# A nanobody against a Lactobacillaceae phage protein

The starting design is a nanobody that rests all three of its CDR loops on a phage protein from Lactobacillaceae, or possibly one domain of that protein. Every structure and binding outcome here comes from prediction rather than experiment.

Target sequence: MSDDELLLILKTNLGISSTTRDTYLKPLLKSTRDELVNQKGIPVDDVTSEMFLVDLTAFRYRNRGEGVMPRNLAYRLHNLMIHRQGEQSRAASTDGGGD

Starting nanobody: EVQLLESGGGLVQPGGSLRLSCAASGRYFQAYVLAWFRQAPGKERELVSEIKIDGSTNYADSVKGRFTISRDNSKNTLYLQMNSLKPEDTAVYYCNARYRGSSTALEYWGQGTLVTVSS

Folding the sequences together gives this model.
């Protein structure tokens, strides 16, 4: 899914219908993606991880980048990190299927 | 994963109308491109209409102006309003959901609902 498509979903979740906030939302989505990929080792390449990116970005927008991550987001992050570790343990014959 | 269940098929006279529904179960319905396909006896399955994440739509030439696709992400439901039905619209109609990520693609099909248009 493209970043433009993810931005549409993000803006819908936030109740935003205009482009006024795009100069803030686009960099926020990108920096959140870069954190997940570069610092957490989550490639953000399937429906589960992409929807987590959207929901985490929405949380950061509503809380101005501050606050304790809600329990449901913390569980989803933990599960993505465990799943990533499991993929690293398997042979290359494992194709990207549904989660 | 996504499970899809069509409803609203039946027998209708030419010029009549039907409304098909497809109820989706599972997560992240809003991330899927949704479509209706149909298959008439002895023919290949063909795309009828699709609706993308941004709400944009495409229609087969044979149904333009008569059929309207829509989606309601809050109800996890896809619709097809079929007006001015013709005998050549007789087919099994299938709901389809597609996701295309950077490393994976997912596709789900419903069981189908029969639409018969006959006098």
């Amino acid at each position: 899914m493209s970043d433009d498509e993810l931005l549409l979903i993000l803006k819908t979740n936030l109740g935003i219908s205009s482009t006024t906030r795009d100069t803030y939302l686009k960099p926020l989505l990108k920096s959140t993606r870069d954190e997940l990929v570069n610092q957490k080792g989550i490639p953000v390449d399937d429906v589960t991880s992409e929807m987590f990116l959207v929901d985490l970005t929405a949380f950061r927008y509503r809380n101005r980048g501050e606050g304790v991550m809600p329990r449901n987001l913390a569980y989803r992050l933990h599960n993505l990190m465990i799943h990533r570790q499991g993929e690293q343990s398997r042979a290359a014959s494992t194709d990207g299927g549904g989660d | 994963e996504v499970q899809l269940l069509e409803s609203g098929g039946g027998l209708v006279q030419p010029g009549g109308s039907l409304r098909l529904s497809c109820a989706a179960s599972g997560r992240y319905f809003q991330a899927y491109v949704l479509a209706w396909f149909r298959q008439a006896p002895g023919k290949e399955r063909e795309l009828v209409s699709e609706i993308k994440i941004d709400g944009s739509t495409n229609y087969a030439d044979s149904v333009k102006g008569r059929f309207t696709i829509s989606r309601d992400n809050s109800k996890n439901t896809l619709y097809l309003q079929m007006n001015s039905l013709k005998p050549e619209d007789t087919a099994v109609y299938y709901c389809n959901a597609r996701y295309r990520g950077s490393s994976t693609a997912l596709e789900y099909w419903g069981q189908g609902t029969l639409v018969t248009v006959s006098s």

Residues are numbered sequentially along each chain, without an antibody numbering scheme. In CDR1, Tyr28 lies against target Val47, Thr48 and Met51, Ala31 touches the same methionine, and Arg27 sits near the like-charged target Arg76. Ile53 of CDR2 rests on target Met1 and Ile9.

In CDR3, Tyr99 lies against target Met1, Asp46 and Val47, hydrogen bonding to the backbone of the latter two and to target Glu50. The binder's Arg100 pairs its backbone with that of target Met1, and its Ser103 hydrogen bonds to target Asp45.

Each mutant is made from the best design so far, called the parent, and compared with it.

## CDR1 and the far side of CDR3

What does A31W do in CDR1?

The mutant is a poorer predicted binder, and the starting design remains the parent. Ala31 touches target Met51, but with tryptophan there the complex has no reliable placement. The large ring may not fit with the loop and its neighbours as they stand.

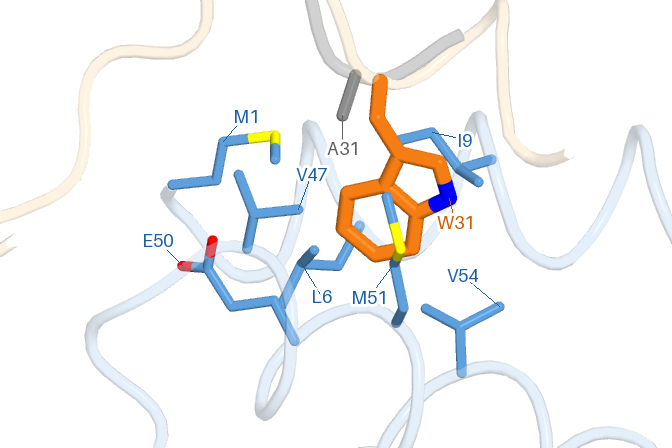
A31W is shown near target Met1, Ile9, Met51 and Val54, with the old side chain gray, the new one orange and target residues blue. Dashes in these pictures mark polar contacts in a single prediction; only those that persist from model to model count as bonds in the text.

How do T104K, L106A and E107D fare together in CDR3?

Predicted binding is essentially unchanged, so the parent stays. Thr104 only grazes the target, whereas Lys104 lies against target Asp45 and Asp46, makes a backbone hydrogen bond with the former and forms a salt bridge with target Glu87. Ala106 loses leucine's faint touch on target Val47, and position 107 makes no lasting contact either way. The binder's Tyr32 and Ile53 gain packing, but its Tyr99 loses its bonds to the target backbone, so gains and losses may cancel.

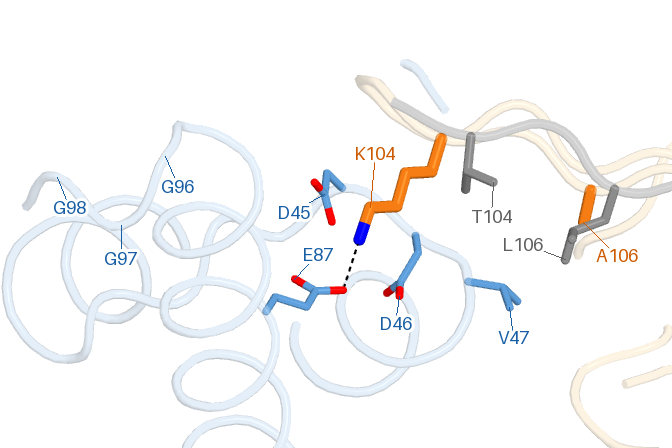
T104K and L106A are shown with target Asp45, Asp46, Val47 and Glu87.

What happens with Y28R in CDR1?

This replacement is predicted to impair binding and is dropped. Tyr28 covers target Val47, Thr48 and Met51, while the arginine mutant finds no dependable pose. A flexible, charged chain is probably a poor substitute for a ring on this largely nonpolar patch.

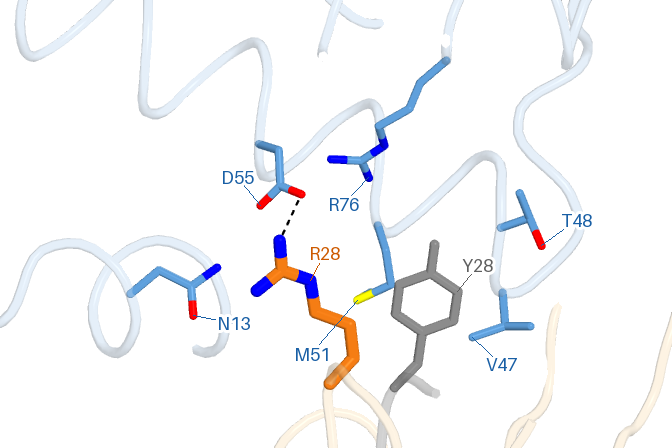
Y28R is shown with target Val47, Thr48, Met51 and Asp55.

What about R27Y, one position earlier?

It ranks lower, and the parent is kept. Removing Arg27 might seem to relieve repulsion from target Arg76, yet the tyrosine mutant cannot be placed with confidence. The parent's contacts do not explain this result.

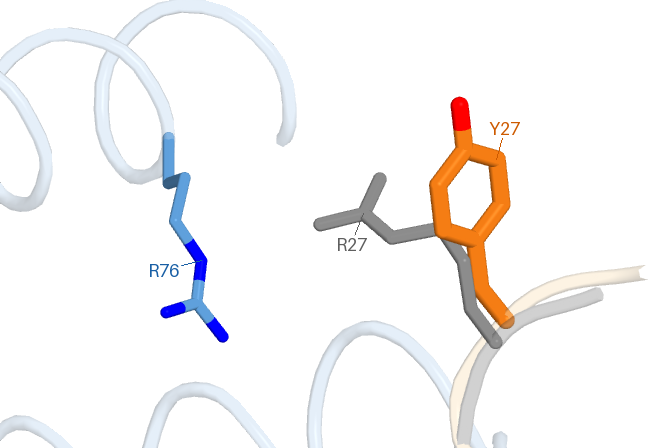
R27Y is shown beside target Arg76.

## The loops around the target's helices

What comes of combining Q30Y and A31W in CDR1 with S103K in CDR3?

This mutant is a better predicted binder and becomes the parent. Gln30 barely reaches the target, but Tyr30 lies along a target helix at Ile9, Thr12 and Asn13, hydrogen bonding to the asparagine. Where Ala31 meets only target Met51, Trp31 nestles among target Met1, Leu6, Ile9, Glu50, Met51 and Val54. Lys103 gives up serine's hydrogen bonds to target Asp45 and only brushes it.

The pose also shifts. The binder's Tyr28 leaves target Val47 and Thr48 and bonds to target Asp55, its Arg100 pairs with target Glu5, and its Leu106 settles on target Val47. Burying aromatic rings between the helices plausibly helps, but no single replacement can take the credit. Since A31W alone ranks lower, the tryptophan seems to depend on one or both companions.

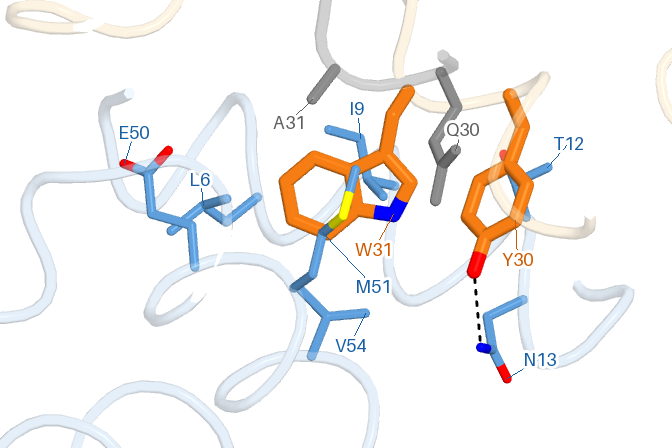
A31W and Q30Y are shown with target Leu6, Ile9, Thr12, Asn13, Met51 and Val54.

How does the design respond to Y30F in CDR1 with I53L and D54Q in CDR2?

It ranks far lower, and none of these is kept. In the parent, Tyr30 bonds to target Asn13, Ile53 rests on target Glu5 and Ile9, and Asp54 skims target Leu8. The mutant has no trustworthy pose. Losing the tyrosine hydroxyl or altering the branching at position 53 could matter, but their effects cannot be separated from that of D54Q.

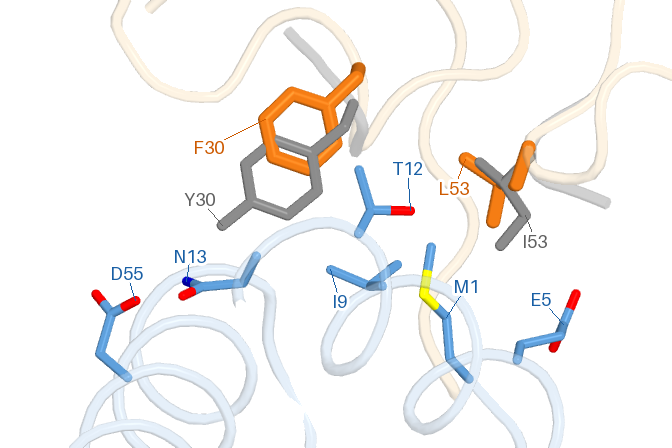
Y30F and I53L are shown with target Glu5, Ile9, Thr12 and Asn13.

## The tip of CDR3

What is the effect of S102R?

It is predicted to improve binding and is carried forward. The contacts offer little explanation: Ser102 grazes target Met1 and Asp45, Arg102 grazes only the methionine, and the binder's Arg100 loses its salt bridge with target Glu5. Extra positive charge may suit the nearby acidic target loop even without a steady pairing.

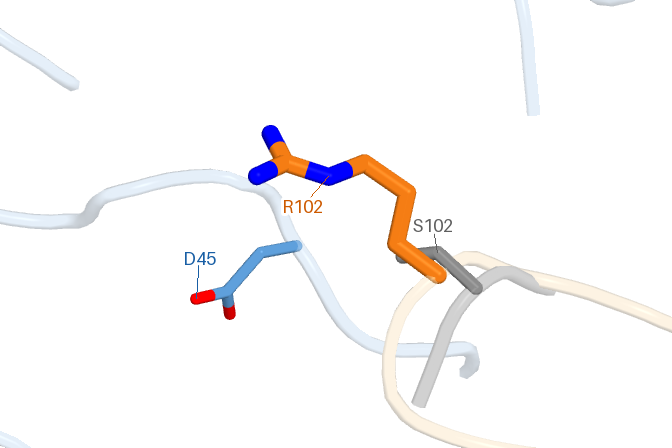
S102R is shown beside target Asp45.

And what of G101S next door?

The mutant ranks higher and takes over as parent. Gly101 hardly meets target Met1, whereas Ser101 hydrogen bonds to the backbone of target Asp45 and lies against target Asp46. Its neighbours engage too: Arg102 forms a salt bridge with target Asp45, Lys103 pairs backbones with that residue, and Tyr99 bonds to the backbone of target Val47. A small polar side chain in place of flexible glycine probably steadies CDR3 against the target loop.

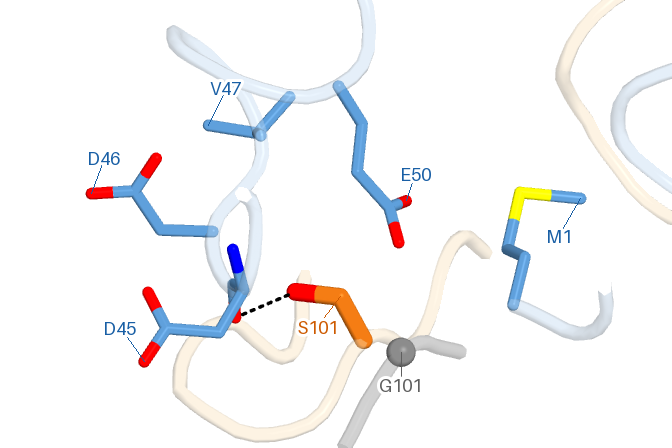
G101S is shown with target Met1, Asp45, Asp46 and Val47.

## The tyrosines of CDR1 and CDR3

Where does Y28F leave the design?

The mutant is a poorer predicted binder, so tyrosine stays. Phe28 still rests on target Met51 but has no hydroxyl to bond with target Asp55. A salt bridge that the parent's Arg27 makes with that aspartate also goes, as does the packing of binder Ile53 on target Glu5. The hydroxyl likely helps hold CDR1 in position.

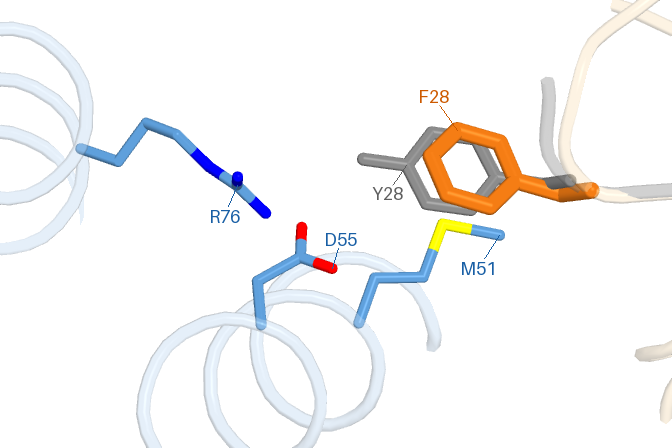
Y28F is shown with target Met51, Asp55 and Arg76.

What follows from Y99S in CDR3?

The replacement is predicted to impair binding severely and is discarded. Tyr99 lies against target Met1 and Val47 and hydrogen bonds to target Glu50 and the valine's backbone, while Ser99 scarcely touches the target. The binder's Ser101 picks up contact with target Val47 as its Thr104 loses packing there. Serine keeps a hydroxyl but apparently lacks the reach and bulk this site needs.

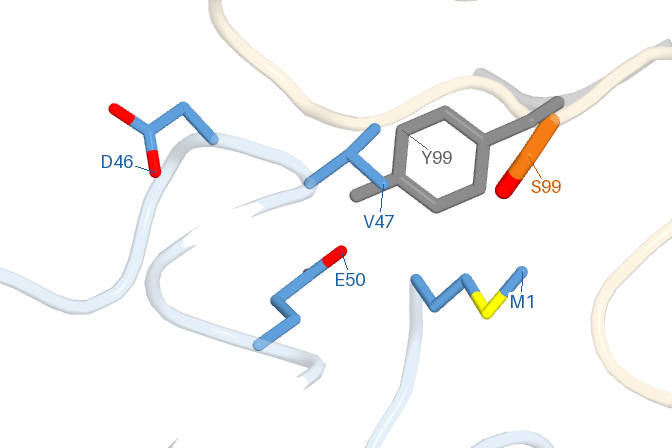
Y99S is shown with target Met1, Asp46, Val47 and Glu50.

## Around the target's acidic loop

How does T104L fare in CDR3?

It ranks much lower, leaving the parent in place. In this parent, Thr104 fits against target Asp46 and Val47 and hydrogen bonds to the valine's backbone. Leu104 only skims the valine, and the binder's Ser101 loses its packing on target Asp46. Threonine's compact, polar side chain appears to matter now that it is engaged, unlike in the starting pose, where the mutant containing T104K ranks level.

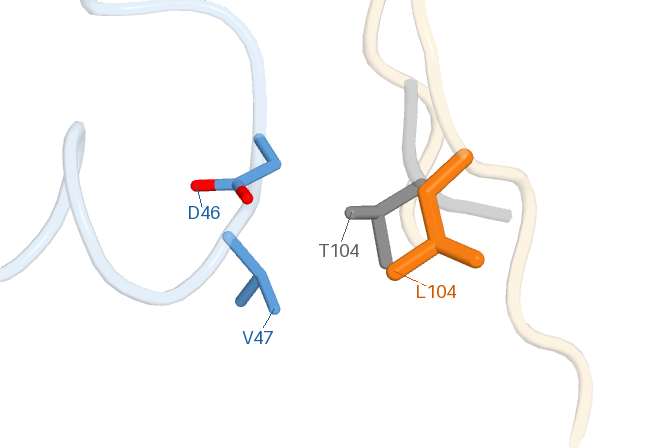
T104L is shown with target Asp46 and Val47.

What happens when D54W in CDR2 joins S101D and K103R in CDR3?

The result is a much poorer predicted binder, and it is set aside. In the parent, Asp54 barely meets target Leu8, Ser101 bonds to the backbone of target Asp45, and Lys103 forms a salt bridge with that aspartate. No convincing pose emerges for the mutant. Repulsion between binder Asp101 and the acidic target loop is plausible, though either other replacement could contribute.

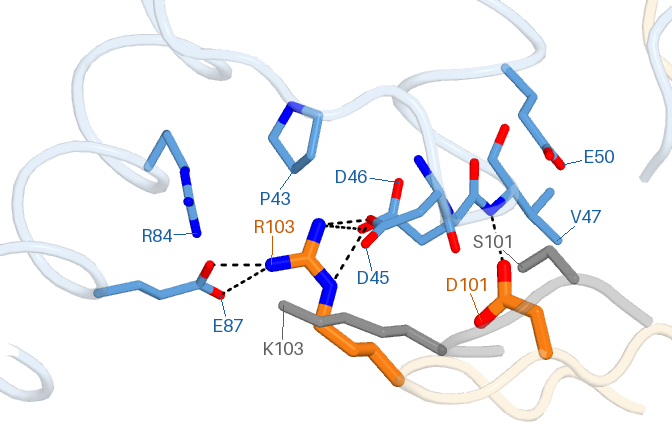
K103R and S101D are shown with target Asp45, Asp46, Glu50 and Glu87.

What does S101N do by itself?

It is predicted to impair binding, so serine is retained. Asn101 keeps serine's contacts with target Asp45 and Asp46 and adds a hydrogen bond to target Glu50. However, the binder's Lys103 and Thr104 lose their bonds to the target backbone, and the threonine comes off target Asp46. The larger side chain seems to gain its own contact at its neighbours' expense.

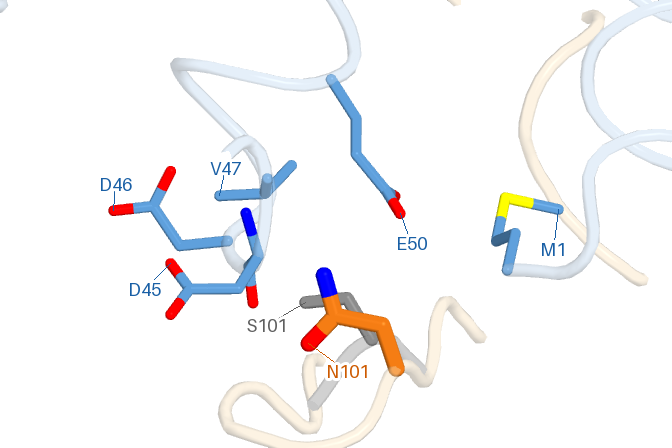
S101N is shown with target Asp45, Asp46, Val47 and Glu50.

## CDR1 and CDR3 together

How do Y28F, S101A and L106I combine?

This mutant ranks lower and is not adopted. Phe28 holds no lasting contact where tyrosine meets target Met51 and Asp55. Ala101 lies against target Asp46, Val47 and Glu50 but lacks serine's hydrogen bond, and Ile106 rests on target Val47 as leucine does. The binder's Tyr99 and Ile53 gain packing, while its Arg27 loses target Asp55 and its Trp31 loses target Met1 and Leu6. Y28F ranks lower alone and may explain part of this, leaving the other replacements hard to judge.

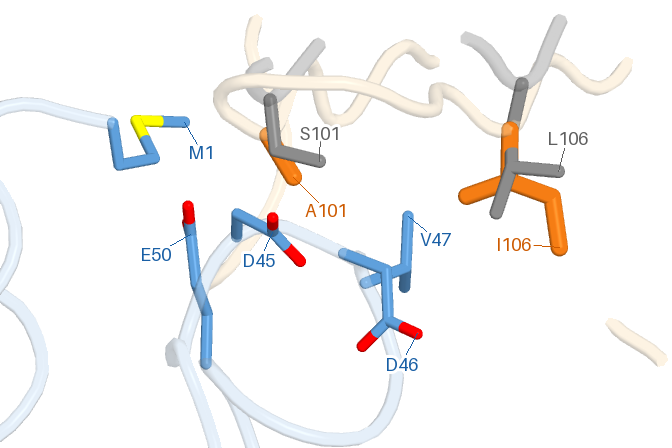
S101A and L106I are shown with target Asp45, Asp46, Val47 and Glu50.

What is the outcome of T104Y in CDR3?

Predicted binding is greatly impaired, and threonine stays. Tyr104 still lies against target Asp46 and Val47, but the hydrogen bond to the valine's backbone is gone. As with leucine, this suggests that bulk cannot substitute for a hydroxyl held close to the binder's main chain.

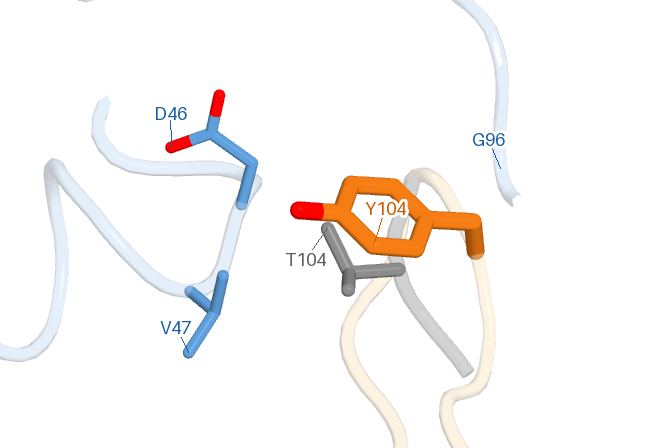
T104Y is shown with target Asp46, Val47 and Gly96.

What do Y28I and W31L in CDR1 do alongside Y99W in CDR3?

They yield a far poorer predicted binder, and the parent stands. Ile28 and Leu31 keep none of the steady contacts of the rings they replace, and the binder's Tyr30 loses its bond to target Asn13. Trp99 extends to target Ile9 and Met51 and still bonds to target Glu50, though not to the backbone of target Val47. Its wider reach probably cannot offset CDR1's loosened grip, but no replacement here is tested alone.

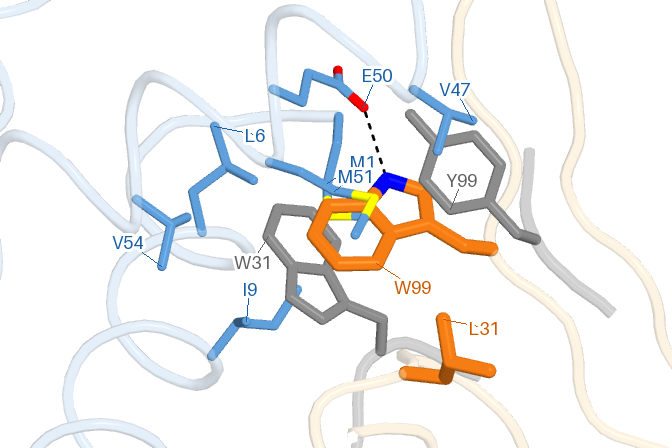
Y99W and W31L are shown with target Met1, Leu6, Ile9, Glu50, Met51 and Val54.

## What this target wants from a binder

The best design carries Q30Y, A31W, G101S, S102R and S103K. It ranks far higher than the starting design, and its interface is predicted with confidence.

Final nanobody: EVQLLESGGGLVQPGGSLRLSCAASGRYFYWYVLAWFRQAPGKERELVSEIKIDGSTNYADSVKGRFTISRDNSKNTLYLQMNSLKPEDTAVYYCNARYRSRKTALEYWGQGTLVTVSS

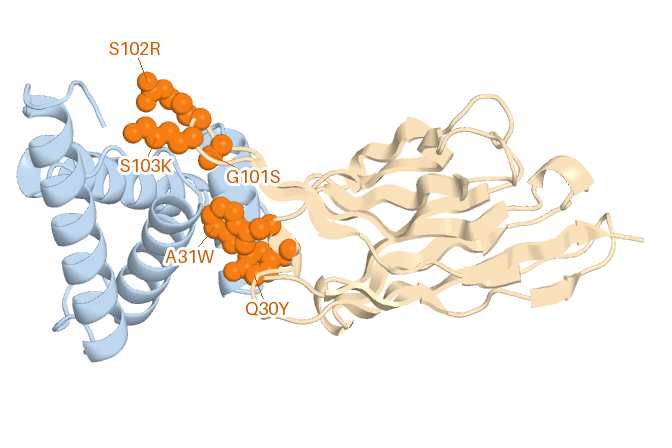
The whole final complex is shown with the target pale blue, the binder pale orange and the side chains that differ from the start as orange spheres.

Against the target's helices, the predictions favor aromatic side chains in CDR1. The binder's Trp31, introduced together with Tyr30 and Lys103, fills the mostly nonpolar surface around target Leu6, Ile9, Met51 and Val54. Its Tyr28 and Tyr30 combine packing with hydrogen bonds to target Asp55 and Asn13, respectively. Its Arg27 also pairs with target Asp55, and its Ile53 covers target Ile9.

In CDR3, they favor tyrosine at 99 to reach target Val47 and Glu50, small hydroxyl-bearing residues at 101 and 104 to bond with the target backbone, and positive side chains at 102 and 103 beside target Asp45.

They argue against removing the hydroxyl at binder position 28, shrinking position 99, or enlarging Ser101 or Thr104 once those are engaged. Negative charge facing the target's acidic loop also looks unwise, on less direct evidence. A new contact is of doubtful value when it costs neighbouring residues their hold on the target backbone.